Improving a Nanobody Against a DUF1801 Domain Protein, Round by Round

The target is a DUF1801 domain-containing protein from Alphaproteobacteria, and the chain shown may be only one domain of it.

Target sequence: MDSDGRQTWARLLTRFAAEETDVAAGCMMSAEALTFASKVFAFYSTKGGRIGLGCRLGRDYPIASLGLGDWQYLAPFKTKPPMRDWIVAGVGDLEKWPELCALALDLARNGKRPQP

The binder is a nanobody, a single antibody domain that reaches its target mainly through three loops, CDR1, CDR2 and CDR3.

Starting nanobody sequence: QVQLQESGGGLVQAGGSLRLSCAASGNISSFVLLGWYRQAPGKERELVASILYYGVAFYADSVKGRFTISRDNAKNTVYLQMNSLKPEDTAVYYCAANSNNGVGVINRPDNPYDYWGQGTQVTVSS

Predicted structure:
Amino acid sequence: MDSDGRQTWARLLTRFAAEETDVAAGCMMSAEALTFASKVFAFYSTKGGRIGLGCRLGRDYPIASLGLGDWQYLAPFKTKPPMRDWIVAGVGDLEKWPELCALALDLARNGKRPQP
Amino acid sequence: QVQLQESGGGLVQAGGSLRLSCAASGNISSFVLLGWYRQAPGKERELVASILYYGVAFYADSVKGRFTISRDNAKNTVYLQMNSLKPEDTAVYYCAANSNNGVGVINRPDNPYDYWGQGTQVTVSS
């Protein structure tokens, strides 16, 4: 489980940094990350011992449409509400990590999208 | 407080090899992004190579194929294997570490690294 998540993240990190314009590998705080124009759009989370892919999808993105079974909003501080512009997808949705990473990048490249 | 100490520098003939090490001591936290920089006399400091926690690495074009960066996370140590050395590689080499502070980008020469070593001299004679 942990090995599969790490291996999947390593492949995503390498692929996106090599293949996508203005995308580079990096870090956000204590996490490995992908950046677009120096702004993080995805990161590999091990916080709290829970392996996941962090993705910036925007506050109003219709998460339910993604069909995820193992996700939550990013909650880095126990004393504060979750950050609703970010989700963390666990290893239960590992097969969807590439799509999520691509979606987060598309949203970063195109800016905030209108919502219905 | 974290301190970084480089070792392994010295004098070597062109075509030779050196292995630099940089060990962290003190109140050690995980370093996600580690880097090697160099500065020759009269020149600006330049990024040589950098490496993320799980091993993804970046190399400057001038050293790609000759230098290899690696890390041992259990020892909080980063290494630079330098092969096929040229006189142009002569410089003071510095290691740098980015702790839990802000955003780093692997190929940016101006990352705001929190910690720097004292430097180790590498001199390549013709």
């Amino acid at each position: 489980m942990d090995s599969d998540g790490r291996q999947t993240w390593a492949r995503l990190l390498t692929r996106f940094a090599a293949e996508e314009t203005d995308v580079a590998a990096g870090c956000m705080m204590s996490a490995e990350a992908l950046t677009f124009a120096s702004k993080v759009f995805a990161f590999y989370s091990t916080k709290g011992g829970r392996i996941g892919l962090g993705c910036r999808l925007g506050r109003d993105y219709p998460i339910a449409s993604l069909g995820l079974g193992d996700w939550q909003y990013l909650a880095p501080f126990k004393t504060k509400p979750p950050m609703r512009d970010w989700i963390v997808a666990g290893v239960g949705d590992l097969e969807k990590w590439p799509e999520l990473c691509a979606l987060a990048l598309d949203l970063a490249r195109n800016g905030k999208r209108p919502q219905p | 407080q974290v301190q970084l100490q480089e070792s392994g520098g010295g004098l070597v003939q062109a075509g030779g090899s050196l292995r630099l090490s940089c060990a962290a001591s003190g109140n050690i936290s995980s370093f996600v992004l580690l880097g090697w920089y160099r500065q020759a006399p009269g020149k600006e400091r330049e990024l040589v190579a950098s490496i993320l926690y799980y091993g993804v690495a970046f190399y400057a074009d001038s050293v790609k194929g000759r230098f290899t960066i690696s890390r041992d996370n259990a020892k909080n140590t980063v290494y630079l294997q330098m092969n096929s050395l040229k006189p142009e590689d002569t410089a003071v080499y510095y290691c740098a570490a980015n702790s839990n502070n802000g955003v780093g980008v692997i190929n940016r020469p101006d990352n705001p690294y929190d910690y720097w070593g004292q430097g180790t001299q590498v001199t390549v004679s013709s």

Residues are numbered sequentially along each chain shown. The site on the target combines helix residues (Arg6, Leu13, Thr14, Ala17), a strand running through Ala24, Ala25, Gly26, Cys27 and Met28, further strand residues including Glu32 and Val40, and loop residues such as Met29, Ser30 and Ser38. Much of it is greasy or small, with Glu32 as a negatively charged spot. In the starting model, binder CDR3 pairs backbone to backbone with target Ala25, Cys27 and Met29, while CDR1 and CDR2 cover Cys27, Glu32 and the helices.

All structures and outcomes here are computed; none has been measured. Each round tries substitutions on the parent sequence, meaning the best design so far, and the parent changes only when a variant is predicted to improve on it.

Round 1. The substitutions V103P and R108K, both in CDR3, are predicted to leave the binder's hold on the target much looser than that of the parent sequence, which stays in place. In the parent, Val103 rests against target Val40, and Arg108 only grazes Ser38. The model cannot place the variant reliably, so its new contacts cannot be read. Proline stiffens a backbone, which may suit this loop poorly, since neighbours Gly102 and Gly104 both bond to the target through theirs.

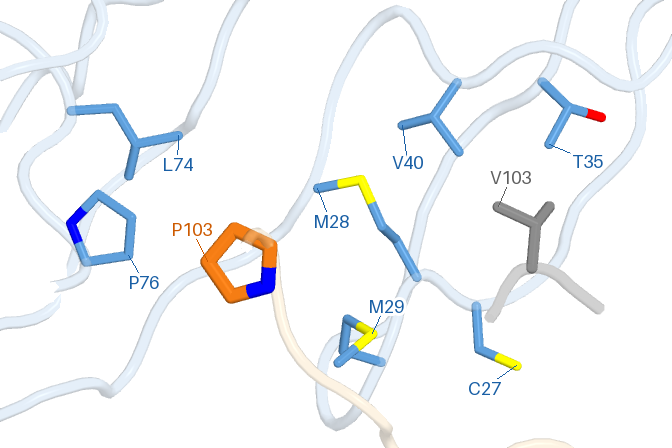
Close-up of V103P laid onto the earlier design's pose, with the old side chain gray, the new one orange and target residues, including Val40 and Thr35, blue. Throughout, dashed lines are the polar contacts of just the one model drawn; the discussion ignores those that don't recur across predictions.

Round 2. QC pass | mut L52I (CDR2) and N101T (CDR3) | predicted affinity flag: DOWN, by a wide margin. The parent stays. Leu52 covers target Ala25, Gly26 and Glu32, but Ile52 keeps only Glu32. Residue 101 brushes Met29 either way. The whole pose shifts: Tyr53 loses its backbone hydrogen bond to Glu32, and Tyr54 loses its contacts with Glu32 and Tyr44. Leucine and isoleucine are equally greasy, so the difference in shape may be what matters, though the two substitutions were not separated.

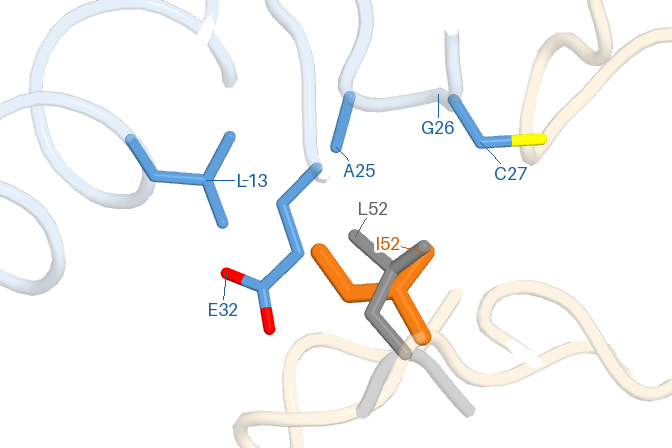
Close-up of L52I beside target residues Ala25, Gly26 and Glu32.

Round 3. The variant with V32R in CDR1 and G104M in CDR3 will presumably show far weaker predicted binding than the parent sequence, which is kept. Val32 sits on target Cys27, Ser30 and Glu32, and Gly104 makes a backbone-to-backbone hydrogen bond with Cys27. No trustworthy placement emerges for the variant. Arginine might have been expected to attract Glu32, yet any such gain does not show. One plausible problem is bulk: methionine puts a long side chain where glycine has none.

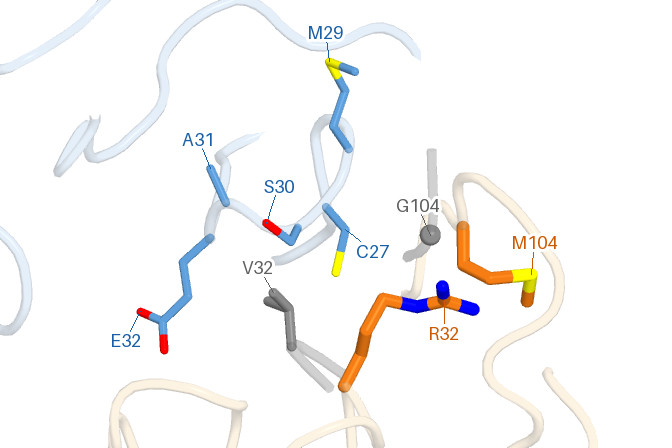
Close-up of V32R and G104M near target residues Cys27, Ser30 and Glu32.

Round 4. Under V32M and N100E, predicted affinity for the target goes down, a plain loss rather than a collapse, and the parent sequence stays. Met32 still touches target Cys27 and Ser30 but trades Glu32 for Ala31. Asn100, in CDR3, leans on Ser30, whereas Glu100 merely skims Met29 and Ser30. Elsewhere, Tyr54 lets go of Tyr44. The negative charge brought in by glutamate may be poorly matched to its surroundings, but the methionine could share the blame.

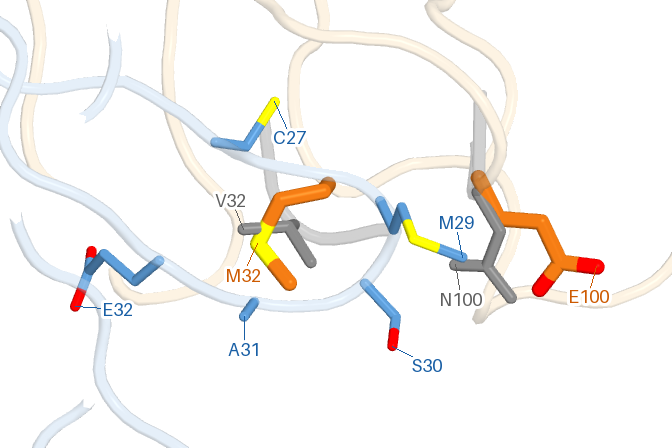
Close-up of V32M and N100E near target residues Cys27, Ser30, Ala31 and Glu32.

Round 5. Computed for I106T and R108K, both in CDR3: much weaker predicted binding to the target, so the parent sequence is retained. Ile106 does two jobs in the parent, bonding backbone to backbone with target Ala25 and covering that same residue with its side chain. Arg108 has only a passing touch on Ser38. The variant's pose is too uncertain to interpret. Threonine is smaller and more polar than isoleucine, so it probably makes a poorer cover for Ala25.

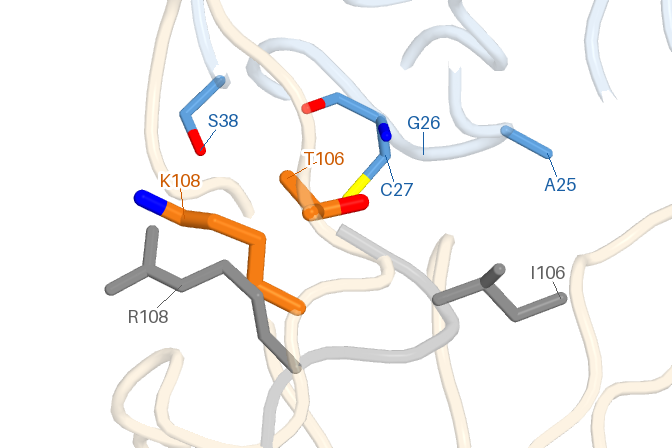
Close-up of I106T and R108K laid onto the earlier design's pose, near target residues Ala25 and Ser38.

Round 6. Checked in silico, L52R with Y53A, neighbours in CDR2, looks like a severe downgrade for the binder, and the parent sequence carries on. Leu52 lies over target Ala25, Gly26 and Glu32, while Tyr53 contributes a backbone hydrogen bond to Glu32. The model gives no dependable position for the variant. A long, charged arginine is a poor replacement for a greasy leucine over Ala25 and Gly26, which is a likely reason, although the loss of the tyrosine ring is not ruled out.

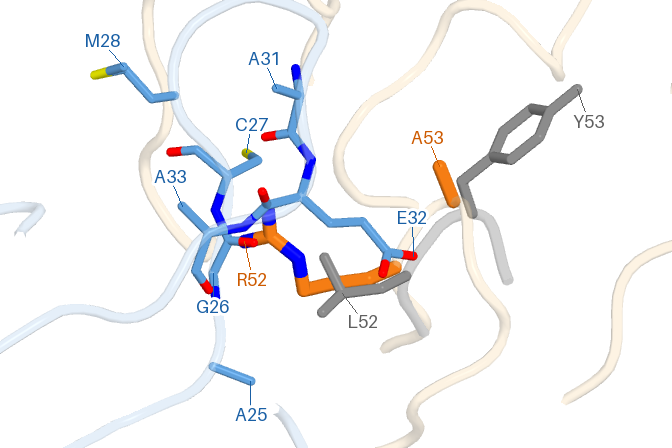
Close-up of L52R and Y53A laid onto the earlier design's pose, near target residues Ala25, Gly26 and Glu32.

Round 7. The substitutions S99T and R108K, in CDR3, are predicted to leave the binder's hold on the target about as it was, and the parent sequence is not replaced. Ser99 grazes target Met29, while Thr99 grazes Cys27 instead. Lys108 keeps the light touch on Ser38. The backbone bond between Gly102 and Met29 disappears, and the contacts do not show what offsets it. Both swaps are chemically mild: serine and threonine each carry a hydroxyl, and arginine and lysine are both positive. Since R108K is tolerated here, suspicion in rounds 1 and 5 shifts towards V103P and I106T, without proof.

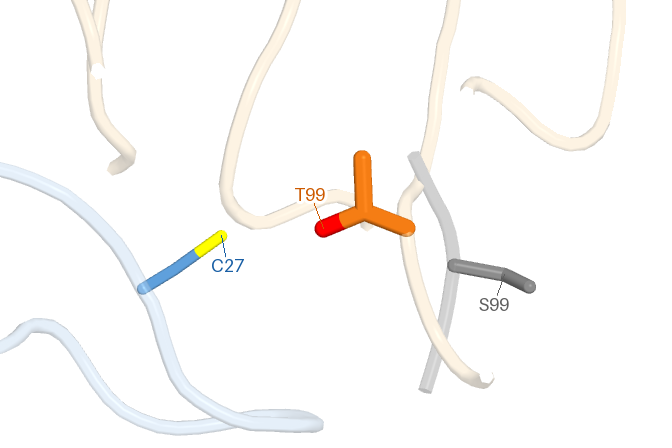
Close-up of S99T near target residue Cys27, with the old binder laid onto the new pose.

Round 8. QC pass | mut Y54V (CDR2) and R108N (CDR3) | predicted affinity flag: DOWN, a plain loss. The parent stays. Tyr54 spans target Arg6, Glu32 and Tyr44, and its backbone bonds to Glu32. Val54 keeps the backbone bond and the Glu32 contact and picks up Ala10, but gives up Arg6 and Tyr44. Asn108 no longer has a steady partner. Valine is smaller and has no aromatic ring, which probably explains the reduced reach.

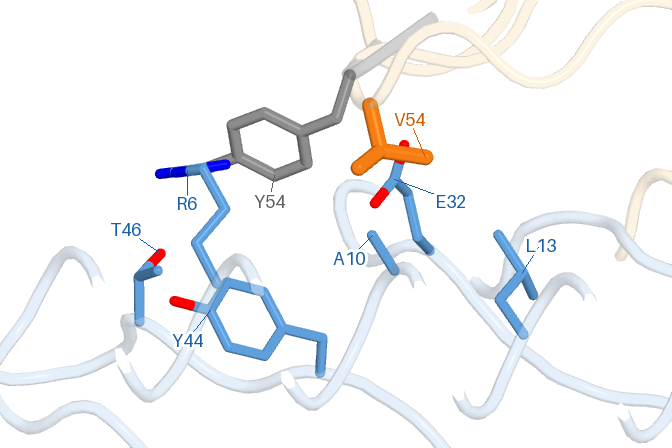
Close-up of Y54V near target residues Arg6, Ala10, Glu32 and Tyr44.

Round 9. The variant with V56L in CDR2 and V105I in CDR3 will presumably show stronger predicted binding than the parent sequence. It becomes the new parent, carrying both substitutions forward. The contact partners do not change: residue 56 still rests on target Leu13, and residue 105 still rests on Ser38. The contacts therefore do not account for the gain directly. Each new side chain is slightly larger and just as greasy, so fuller coverage is a reasonable guess, with the credit shared.

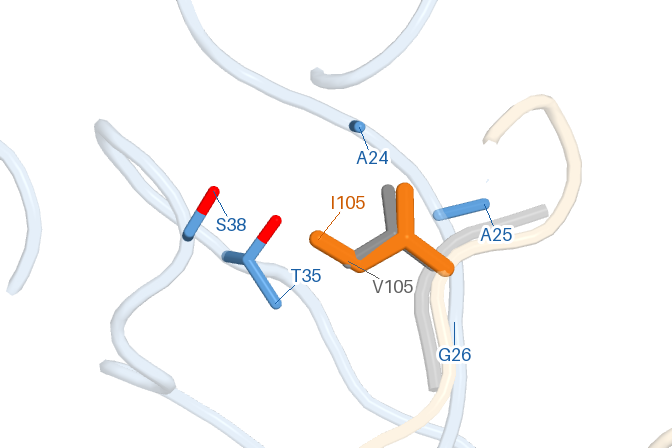
Close-up of V105I near target residues Ser38, Thr35 and Ala25.

Round 10. Under V32K and Y53R, predicted affinity for the target drops sharply, so the round 9 design remains the parent sequence. In it, Val32 covers target Cys27, Ser30, Ala31 and Glu32, and Tyr53 both bonds to Glu32 through its backbone and leans on it. The variant has no pose worth reading. Two positive charges near a negative glutamate might look attractive on paper, but lysine probably gives up the greasy cover that valine provides over Cys27 and Ala31.

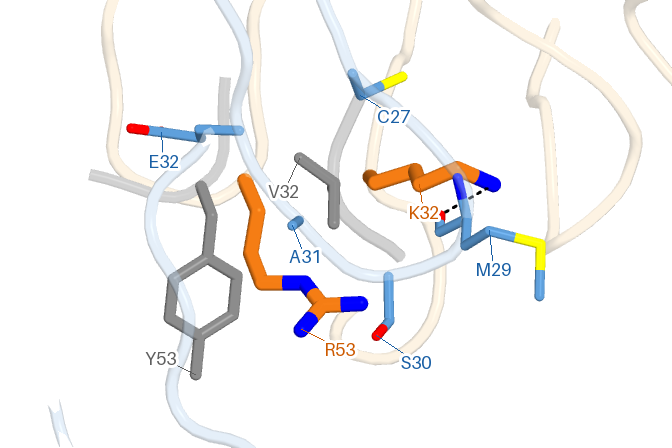
Close-up of V32K and Y53R near target residues Cys27, Ala31 and Glu32.

Round 11. Computed for V32L and N100F: much weaker predicted binding to the target. The parent sequence is unchanged. Leu32 holds on to target Cys27 but loses Ser30, Ala31 and Glu32. Phe100 moves onto Cys27 as well, leaving the Met29 and Ser30 contacts that Asn100 had. Leu52 also loses Ala25, and Tyr53 no longer leans on Glu32. Both new side chains are larger than the old ones, so crowding around Cys27 is a possible cause.

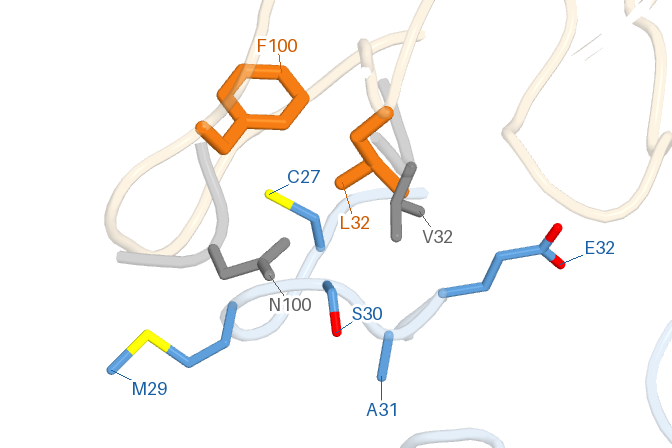
Close-up of V32L and N100F near target residues Cys27, Met29, Ser30 and Glu32.

Round 12. Checked in silico, L52T in CDR2 with N100M in CDR3 looks like a major downgrade for the binder, and the parent sequence holds its place. Leu52 covers target Ala25, Gly26 and Glu32, and Asn100 sits against Met29 and Ser30. The variant cannot be positioned with any certainty. Threonine is shorter and more polar than leucine, so weaker greasy cover is a likely contributor, but N100M may matter too.

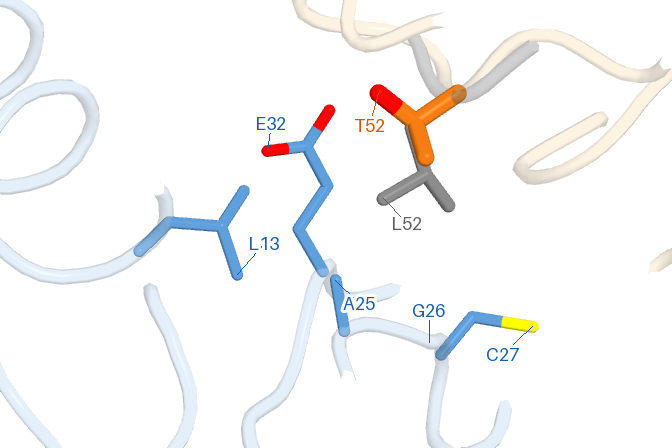
Close-up of L52T laid onto the earlier design's pose, near target residues Ala25, Gly26 and Glu32.

Round 13. The substitutions L56Y in CDR2 and V103I in CDR3 are predicted to leave the binder's hold on the target tighter than that of the parent sequence. Both are carried forward in a new parent. Leu56 meets only target Leu13, whereas Tyr56 meets Leu13, Thr14 and Ala25. Ile103 stays on Val40, as Val103 did. The larger aromatic side chain offers more surface to share, which fits the wider contact, though the isoleucine may also contribute.

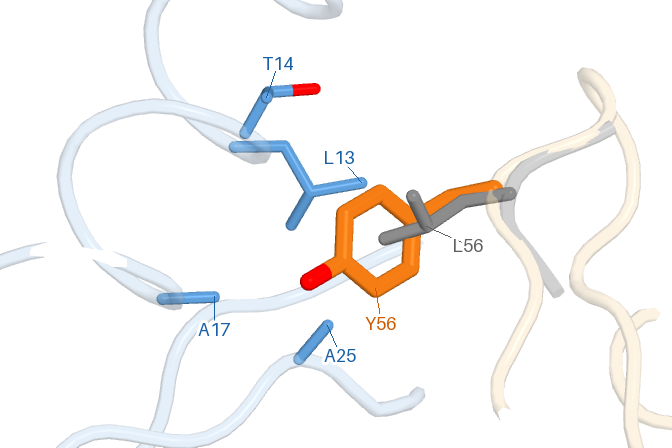
Close-up of L56Y near target residues Leu13, Thr14 and Ala25.

Round 14. QC pass | mut Y54E (CDR2) and R108T (CDR3) | predicted affinity flag: DOWN, by a wide margin. The round 13 design stays as parent. Tyr54 touches target Arg6, Glu32 and Tyr44 and bonds to Glu32 through its backbone; Arg108 barely meets Ser38. The model offers no firm pose for the variant. Glutamate removes the aromatic ring and places a negative charge near the target's own Glu32, so repulsion is a sensible suspicion.

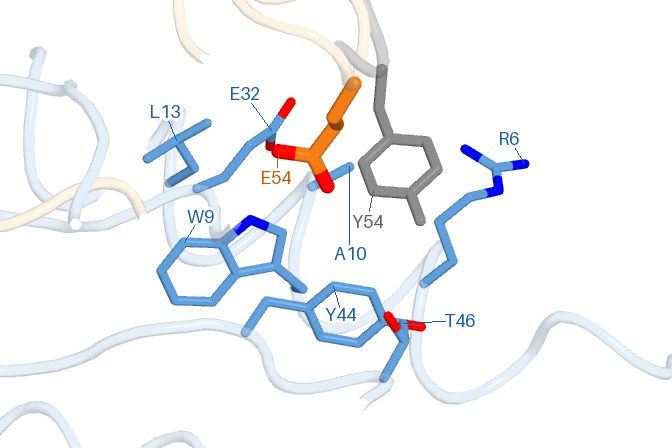
Close-up of Y54E laid onto the earlier design's pose, near target residues Arg6, Glu32 and Tyr44.

Round 15. The variant with Y54W and G55P, side by side in CDR2, will presumably show far weaker predicted binding than the parent sequence, which remains. Tyr54 has the same broad contacts as before, and Gly55 only skims target Glu32. Again the modelled placement is too unsure to read. Tryptophan keeps an aromatic ring but is bulkier, while proline is much stiffer than glycine. Either could disturb the loop, and this pairing cannot tell them apart.

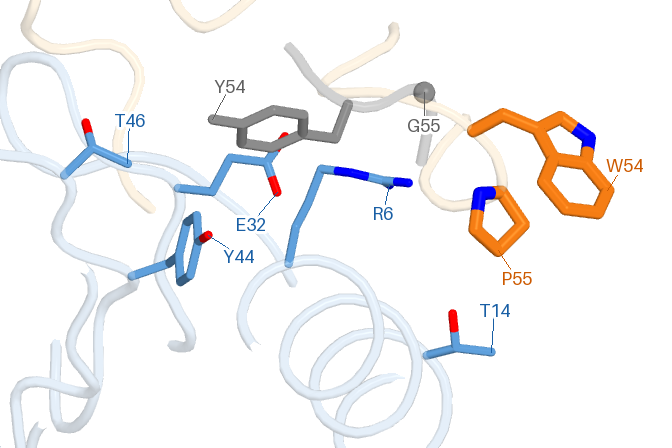
Close-up of Y54W and G55P laid onto the earlier design's pose, near target residues Arg6, Glu32 and Tyr44.

Round 16. Under Y53P and N100D, predicted affinity for the target goes down steeply, and the parent sequence is still the round 13 design. Pro53 leans on target Glu32 but loses the backbone hydrogen bond that Tyr53 made there. Asp100 touches both Met29 and Ser30, where Asn100 touched only Ser30, and Leu33 in CDR1 comes away from Cys27. Proline's rigid ring limits the backbone, which would fit the lost bond, although the new negative charge at 100 may also hurt.

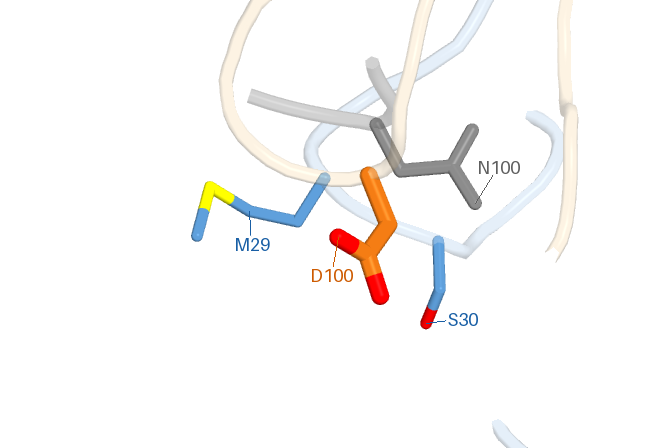
Close-up of N100D near target residues Met29 and Ser30.

The best design overall is therefore the round 13 variant, which differs from the start by V56Y, V103I and V105I.

Final nanobody sequence: QVQLQESGGGLVQAGGSLRLSCAASGNISSFVLLGWYRQAPGKERELVASILYYGYAFYADSVKGRFTISRDNAKNTVYLQMNSLKPEDTAVYYCAANSNNGIGIINRPDNPYDYWGQGTQVTVSS

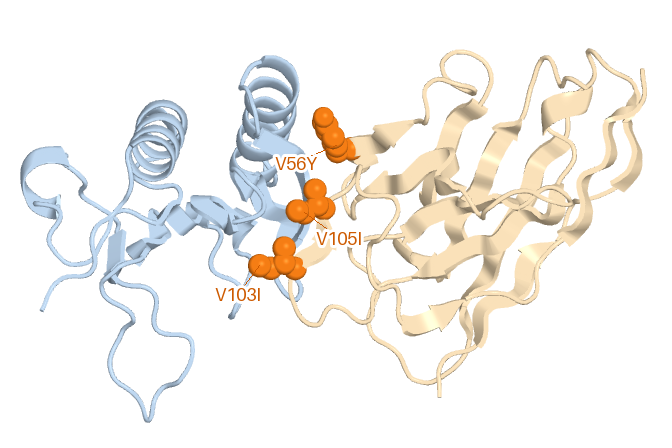
The whole final complex, with the target pale blue, the binder pale orange and the side chains that differ from the start shown as orange spheres.

What this target wants from a binder, as far as the predictions favor anything, is a snug, mostly greasy surface held by an undisturbed CDR3 backbone. Gly102, Gly104 and Ile106 of the binder line up with target Met29, Cys27 and Ala25. Glycine at 104 and a greasy residue at 106 look worth keeping, and proline at 103 looks risky.

Binder positions 103 and 105 favor isoleucine, against target Val40 and Ser38. Position 56 favors a larger side chain, with tyrosine reaching Leu13, Thr14 and Ala25. These gains came in pairs, so their individual shares are unknown.

Leucine at 52 suits Ala25 and Gly26; isoleucine, threonine and arginine all appeared in losing pairs. Valine at 32 likewise outlasted methionine, leucine, lysine and arginine. Tyrosine at 54 is favored for its span across Arg6, Glu32 and Tyr44, and valine, glutamate and tryptophan all came with losses. Tyr53 matters at least for its backbone bond to Glu32, and Asn100 was never improved upon.

Avoid counting on a positive charge to capture Glu32 from positions 32 or 53, and be wary of adding negative charge at 54 or 100. Position 108 seems more forgiving, since lysine there was tolerated in one pairing. As nearly every lesson rests on paired substitutions, single changes would be the natural next test.